The target was isopentenyl-diphosphate delta-isomerase.

Target sequence: MEEKVILVDEQDQEIGEGEKMDVHREGRLHRSFSIFIFNSKGEMLLQKRAKSKYHSGGLWTNACCGHPHPGEKTQEAAVRRLKEEMGFDCELQEILQFTYKVKLDHGLWEHEVDHTFRGVYDGEIHPNPDEADDFKWVGRITLLQDVREHPNHYTEWFKIALERVFDRTSLQL

Starting binder sequence: VFFKIVEKVMIEQGFSESERKAGIKKLIKMDKAGEIYFPVQDDAADIKKAIKEAVKLAKKKMKQ

Here is the predicted structure of the unmutated complex.
Amino acid sequence: MEEKVILVDEQDQEIGEGEKMDVHREGRLHRSFSIFIFNSKGEMLLQKRAKSKYHSGGLWTNACCGHPHPGEKTQEAAVRRLKEEMGFDCELQEILQFTYKVKLDHGLWEHEVDHTFRGVYDGEIHPNPDEADDFKWVGRITLLQDVREHPNHYTEWFKIALERVFDRTSLQL
Amino acid sequence: VFFKIVEKVMIEQGFSESERKAGIKKLIKMDKAGEIYFPVQDDAADIKKAIKEAVKLAKKKMKQ
């Protein structure tokens, strides 16, 4: 597989490109996006990552994640991957950006400047079985309690992003 | 942060310590049943109002 990602500095300035797997093996800082989808009832769409994914298989996470390819605008990449992974598109708004580094399974790292997008969608979900094994809509209270009680059921980046998504865009108390 | 706000609202509405623990479980059951509504485009006032309404309803249901 010859998928490439955009290498960046901590200010999200493009400094090069690298092969996706090498970048994750080495923990090199690169650009990513994550997508949080809500329905009109305020429930969040989660996917259960397919067991075959190169890391974090079988864990619950936000609707979609990925990496823009060299030359690709991040919003374009987000729209493309949402369609590829979950079988739909909708209007996406970038709501925040943050950097994180976490150790994953299989000797991999995520070290990313993440561009976080939000969308609203009430239609049918058609997950690509190569990407996701399941999906669900979950209410805010149920989700936040379950993440607290069973953090090992969720991906590391989801737990990091979730606080930011709810604290910065949903609650200013 | 979210559950700290919920607990504060419960205290303001007169929940005892034991009622607050039961209240969280009740809120989760109500949330799973689709009885709690949070607007998608939130400002802090709308979310706090939704929390207050949910807690009030939970307290009423717990007296049954």

All structures and effects on binding described here were computational predictions, and none was measured.

## Variant 1: D31L and Y37N

With D31L and Y37N, the complex was predicted to form far less readily, and the starting design was retained. Binder Asp31 had hydrogen-bonded to target Thr142 and to the backbone of Ile141 and Thr142, at the start of a target helix, while Tyr37, in a binder loop, had rested against target Lys41. The variant could not be placed reliably on the target. Leucine cannot make the aspartate's hydrogen bonds, which may explain the loss, although neither change was tested alone.

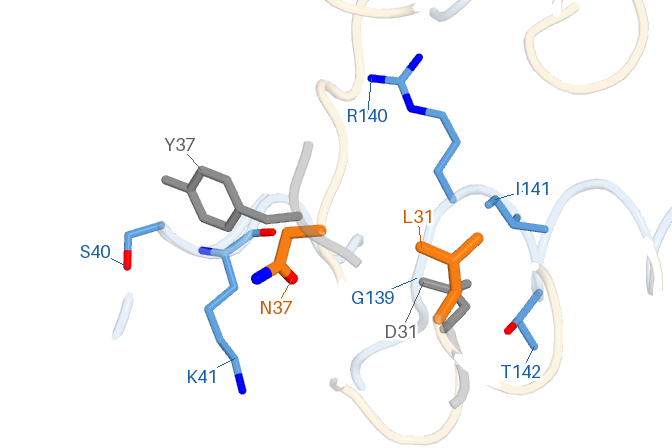
D31L and Y37N laid onto the earlier design's pose near target Lys41 and Gly139 to Thr142, with old side chains in gray, new ones in orange and target residues in blue. Dashes in these pictures mark polar contacts in a single prediction; the text counts only contacts that most of the models share.

## Variant 2: D31E

Under D31E, predicted binding was better, and this variant became the best design so far. Glu31, in the binder's second helix, kept the aspartate's contacts and added a hydrogen bond to the backbone of target Arg140. The longer side chain probably brought its carboxylate closer to the exposed amide groups in the first turn of the target helix. Elsewhere, binder Ile28 gained contact with target Ile141 as binder Ile36 lost it, and binder Ile5 parted from target Leu173.

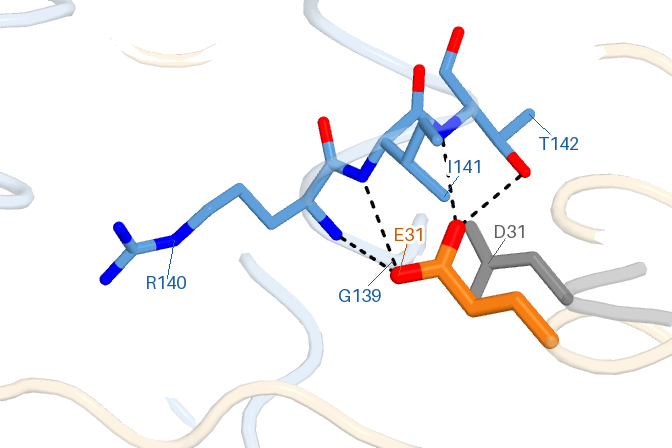
D31E beside target Gly139, Arg140, Ile141 and Thr142.

## Variant 3: D42E

D42E was computed to be roughly affinity-neutral and was not carried forward. In the binder loop, Asp42 had made a backbone hydrogen bond to target Thr169, whereas Glu42 lay against target Arg168. The change preserved the negative charge and appeared to exchange one contact for another of similar value.

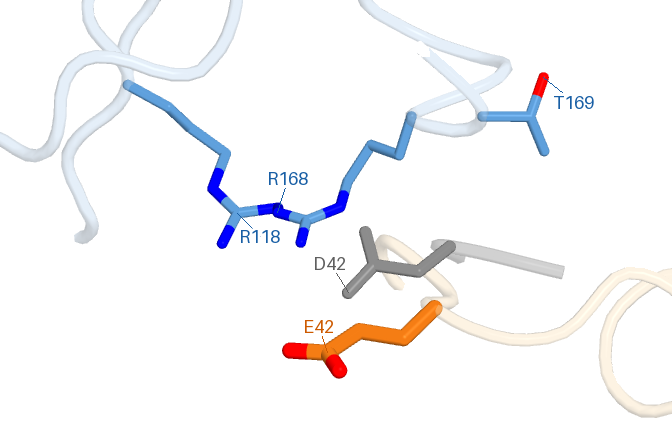
D42E with target Arg118, Arg168 and Thr169.

## Variant 4: V1Y and K32S

With V1Y and K32S, the complex was expected to form about as readily, and neither change was kept. At the binder's N-terminus, Val1 had only grazed target Glu163, and Tyr1 made similarly faint contact with target Asp167 and Thr169. Binder residue 32, in the second helix, brushed target Thr142 as either lysine or serine. Both positions seemed too peripheral for these side chains to matter much.

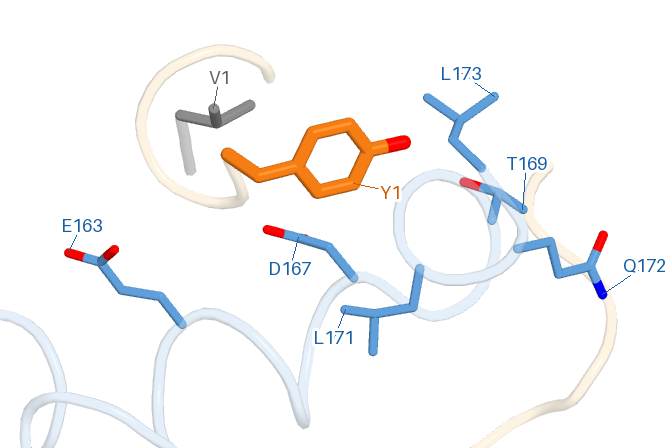
V1Y near target Glu163, Asp167 and Thr169.

## Variant 5: L27P and E31D

Under L27P and E31D, modelled binding was far worse, so variant 2 remained the best design so far. Binder Leu27 had packed against target Ile141, next to the backbone groups held by binder Glu31, and the variant had no dependable pose. Proline lacks an amide hydrogen and may have distorted the binder's second helix, while E31D reversed the earlier improvement. Their shares of the loss could not be separated here.

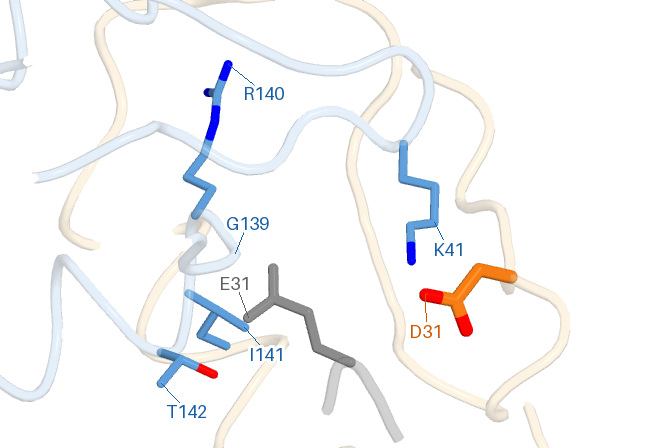
E31D superimposed on the earlier design's pose, with target Lys41 and Gly139 to Thr142.

## Variant 6: E31Q

E31Q was predicted to be a strongly affinity-reducing change and was discarded. Binder Glu31 had hydrogen-bonded to the target backbone from Arg140 to Thr142, but with Gln31 no bound arrangement was predicted with confidence. Glutamine has nearly the same size and shape as glutamate but no charge. The result therefore suggested that the site depended on a negative group, which would complement the partial positive charge at the N-terminal end of the target helix.

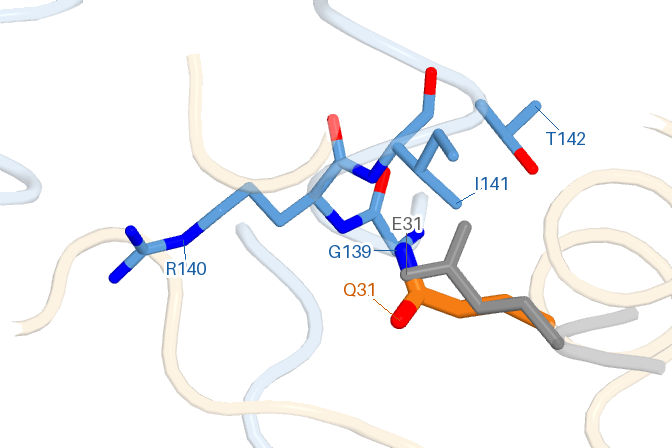
E31Q laid onto the earlier design's pose beside target Gly139 to Thr142.

## Variant 7: F3L

With F3L, the complex was predicted to form more readily, and the change joined D31E in the best design so far. Phe3, in the binder's first helix, had touched target Ile141, Leu144, Gln145 and Arg148, whereas Leu3 touched only Leu144 in this model. The reduced contact did not explain the gain. A smaller aliphatic side chain may simply have fitted more easily against the target helix.

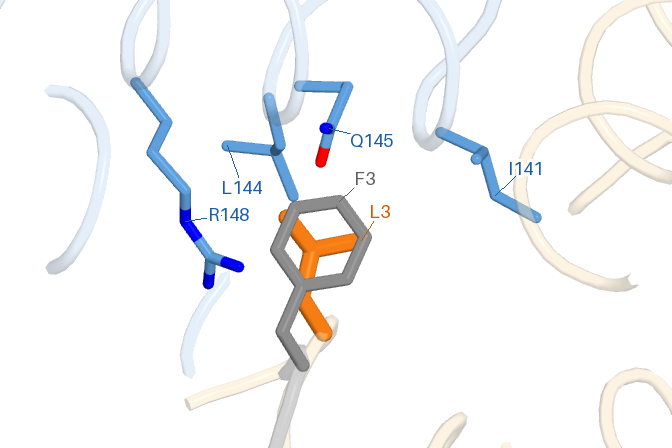
F3L with target Ile141, Leu144, Gln145 and Arg148.

## Variant 8: E31K

Under E31K, computed binding was far worse, and binder Glu31 was retained. The glutamate had capped the target helix at Arg140 to Thr142, whereas the lysine variant could not be positioned with any certainty. A lysine side chain cannot accept hydrogen bonds from backbone amides, and its positive charge was probably unfavorable at this end of a helix.

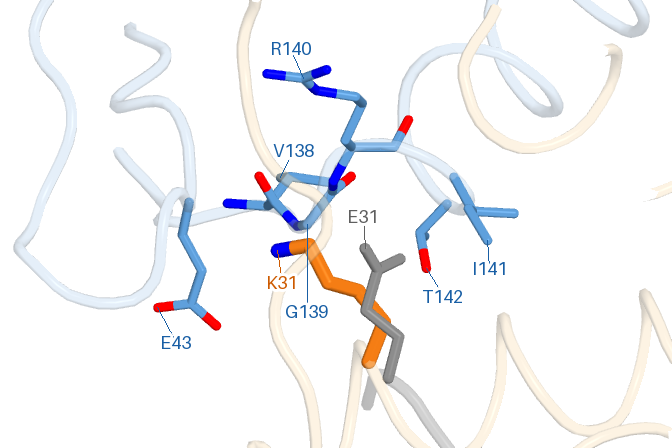
E31K overlaid on the earlier design's pose, with target Glu43 and Val138 to Thr142.

## Variant 9: F2L and A44M

Together, F2L and A44M greatly reduced predicted affinity, and neither was kept. Phe2, in the binder's first helix, had lain against target Arg140, Ile141 and Leu144, and Leu2 no longer reached Ile141. In the binder's third helix, Ala44 had made no consistent contact, but Met44 met target Ser170 and Leu171. Binder Phe38 also gained a backbone hydrogen bond to target Arg140. The added contacts evidently did not compensate, and either the missing aromatic ring or the bulk of methionine could have been responsible.

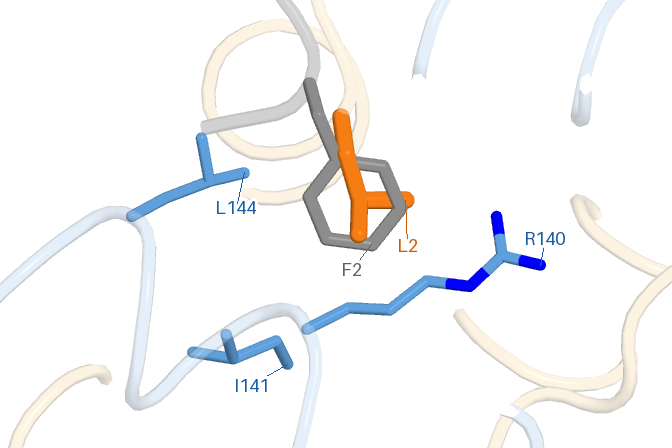
F2L beside target Arg140, Ile141 and Leu144.

## Variant 10: I28N

With I28N, the complex was expected to form far less readily, leaving variant 7 as the best design so far. Ile28, in the binder's second helix, had covered target Ile141, Thr142 and Gln145, and the variant gave no reliable pose. A polar amide probably could not replace this nonpolar packing and would be costly to bury beside target Ile141.

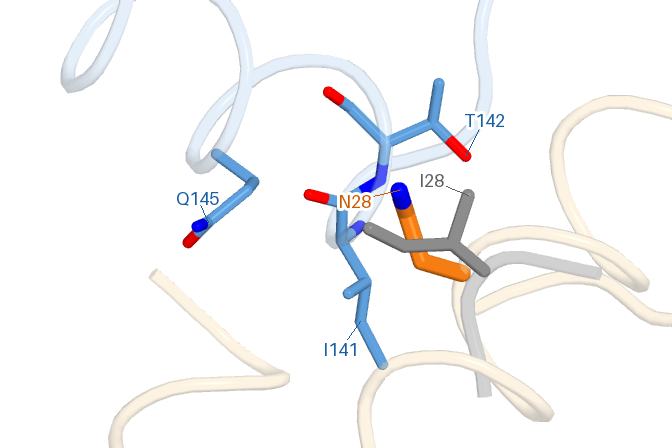
I28N placed on the earlier design's pose, with target Ile141, Thr142 and Gln145.

## Variant 11: F38Y

Under F38Y, predicted binding was far worse, and the change was dropped. Phe38 in the binder loop had contacted target Arg140 and Ile141, but Tyr38 kept only Arg140, and binder Phe2 also lost Ile141. Binder Val40 gave up its packing against target Phe38 and Arg118 for contact with target Ser40 and a backbone hydrogen bond to Arg118, which binder Asp42 now touched as well. The added hydroxyl appeared to be poorly accommodated, shifting the loop and loosening the nonpolar cluster around target Ile141.

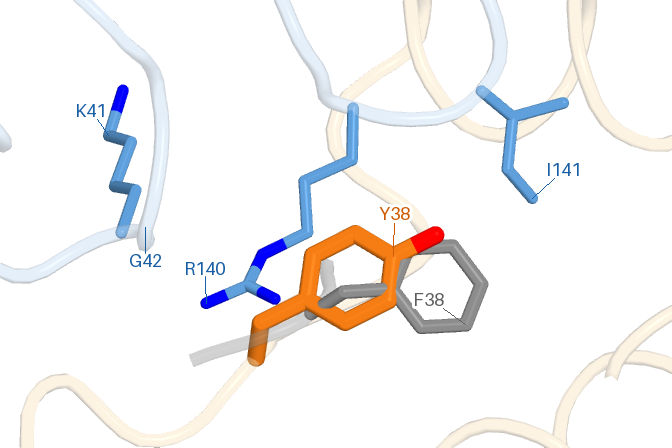
F38Y with target Lys41, Gly42, Arg140 and Ile141.

## Variant 12: V1A

V1A was modelled as an approximately affinity-neutral change and was not adopted. In the best design so far, binder Val1 made a backbone hydrogen bond to target Glu163, whereas Ala1 only skimmed target Asp167. Along with variant 4, this suggested that the binder's first position tolerated side chains of quite different sizes.

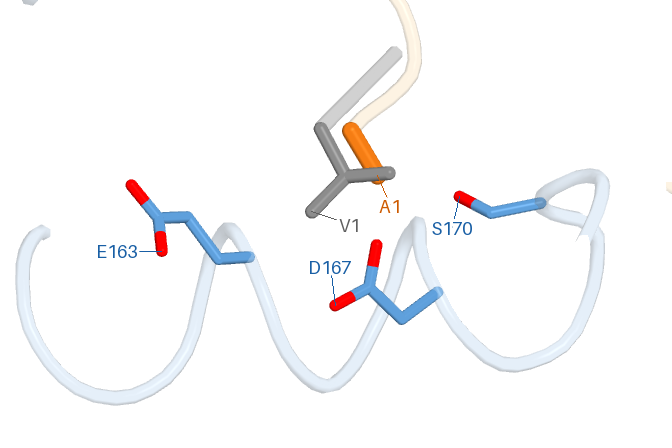
V1A near target Glu163, Asp167 and Ser170.

## Variant 13: E31D

With E31D, the complex was predicted to form less readily, so glutamate stayed. Binder Asp31 still touched target Gly139 and hydrogen-bonded to Thr142, but lacked the glutamate's bonds to the backbone of target Arg140 and Ile141. A new backbone hydrogen bond from binder Pro39 to target Arg140 did not make up the difference. In agreement with variant 2, aspartate seemed to supply a suitable charge with too little reach.

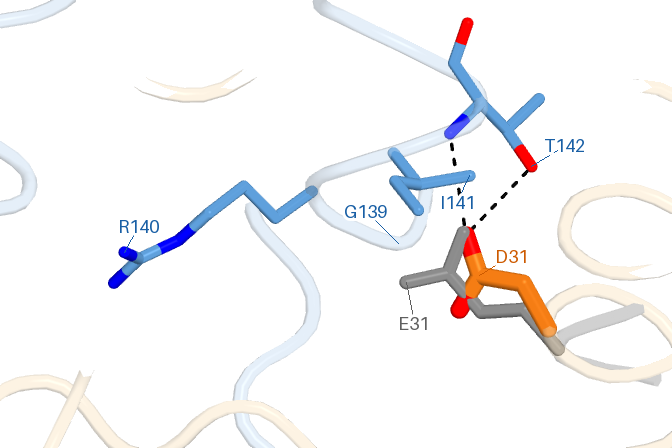
E31D beside target Gly139, Arg140, Ile141 and Thr142.

## Variant 14: I28N and Y37K

Under I28N and Y37K, modelled binding was far worse, and both changes were discarded. Binder Ile28 had rested on target Ile141, Thr142 and Gln145, and binder Tyr37 on target Lys41, but the variant's placement was uncertain. Because I28N alone had caused a large loss, the result showed only that Y37K did not rescue it.

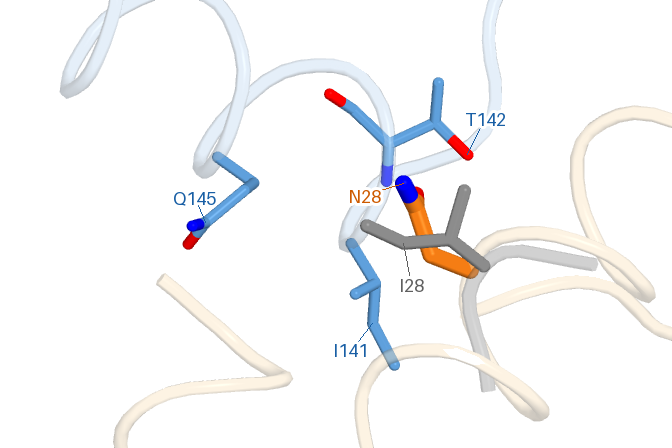
I28N superimposed on the earlier design's pose near target Ile141, Thr142 and Gln145.

## Variant 15: E31H

E31H was computed to be a strongly affinity-reducing change, and variant 7 remained the best design so far. No trustworthy pose was obtained once binder Glu31, with its hydrogen bonds to target Arg140, Ile141 and Thr142, was replaced. Histidine is bulkier and carries no negative charge, so it probably could not cap the target helix as a carboxylate did.

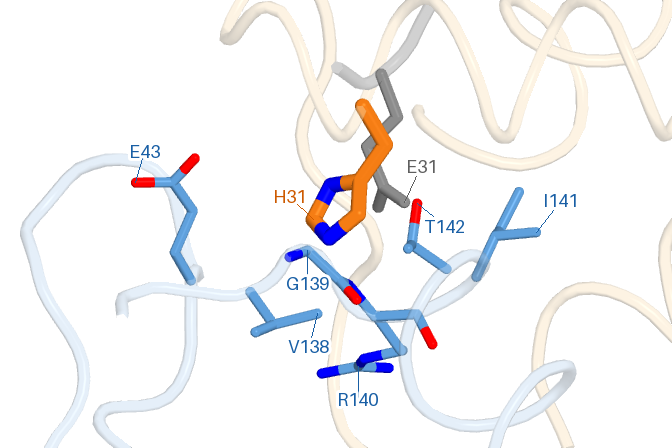
E31H laid onto the earlier design's pose, with target Glu43 and Val138 to Thr142.

## Variant 16: K32Q and V40I

With K32Q and V40I, the complex was expected to form more readily, and both changes entered the best design so far. Binder Gln32, like the lysine before it, scarcely reached target Thr142. In the binder loop, Val40 had contacted target Phe38 and Arg118, whereas Ile40 lay against target Phe38 and Phe166. Contacts also appeared between binder Phe2 and target Leu171, binder Lys4 and target Leu173, and binder Glu31 and target Arg140. Fuller packing against the aromatic rings was a plausible cause, although this variant alone could not assign the gain to either change.

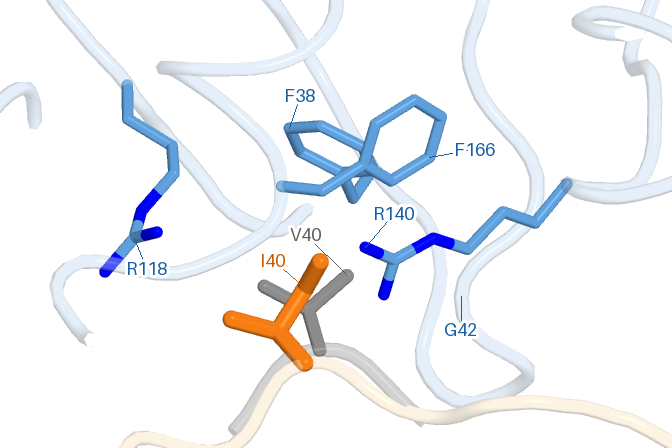
V40I with target Phe38, Arg118 and Phe166.

## Variant 17: I40V

Under I40V, predicted binding was worse, and isoleucine was retained. Binder Val40 kept contact with target Phe38 but lost Phe166 and returned to Arg118. Since binder Gln32 was still present, this comparison isolated a benefit of Ile40, whose extra carbon probably let it span the target's aromatic patch.

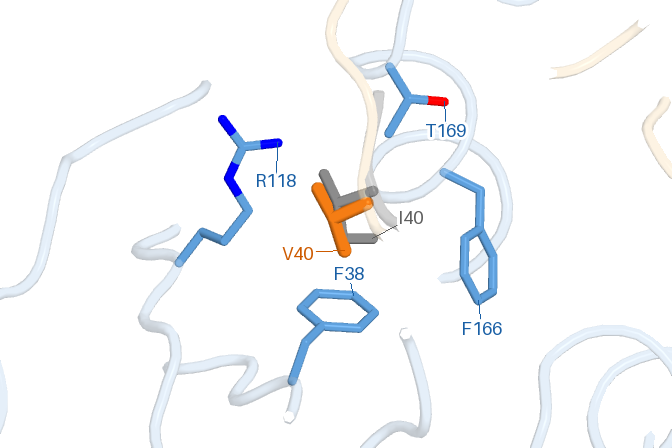
I40V with target Phe38, Arg118, Phe166 and Thr169.

## Final design

The best design overall was variant 16, which carried F3L, D31E, K32Q and V40I. It was predicted to bind far better than the starting design, and its interface was modelled with confidence.

Final binder sequence: VFLKIVEKVMIEQGFSESERKAGIKKLIKMEQAGEIYFPIQDDAADIKKAIKEAVKLAKKKMKQ

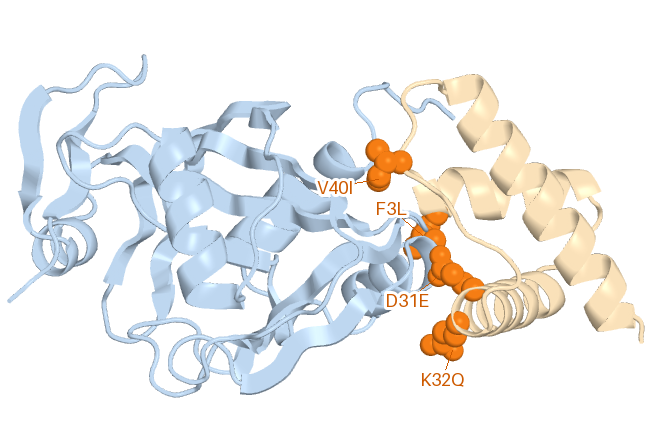
The whole final complex, with the target in pale blue, the binder in pale orange and the side chains that differ from the start as orange spheres.

## What the predictions favored

The clearest preference was for glutamate at binder position 31, hydrogen-bonded to the start of the target helix at Arg140, Ile141 and Thr142. Both charge and reach appeared to matter, since predicted binding was worse with aspartate and far worse with glutamine, histidine or lysine.

Around this anchor, the predictions favored nonpolar packing on target Ile141, particularly from binder Ile28 and Phe38. Binder Phe2 and Leu27 belonged to the same cluster, although each was changed only alongside another residue. Leucine was preferred to phenylalanine at binder position 3, where it met target Leu144, Gln145 and Arg148 in the final model, and isoleucine was preferred to valine at binder position 40, against target Phe38 and Phe166. Binder positions 1, 32 and 42 tolerated the changes tried.

The predictions thus favored a long acidic side chain at the end of the target helix, surrounded by closely fitted hydrophobic residues. They argued against losing the negative charge at binder position 31, placing a polar amide at 28 or adding a hydroxyl at 38 and, less certainly, against proline at 27 or removing the aromatic ring at 2.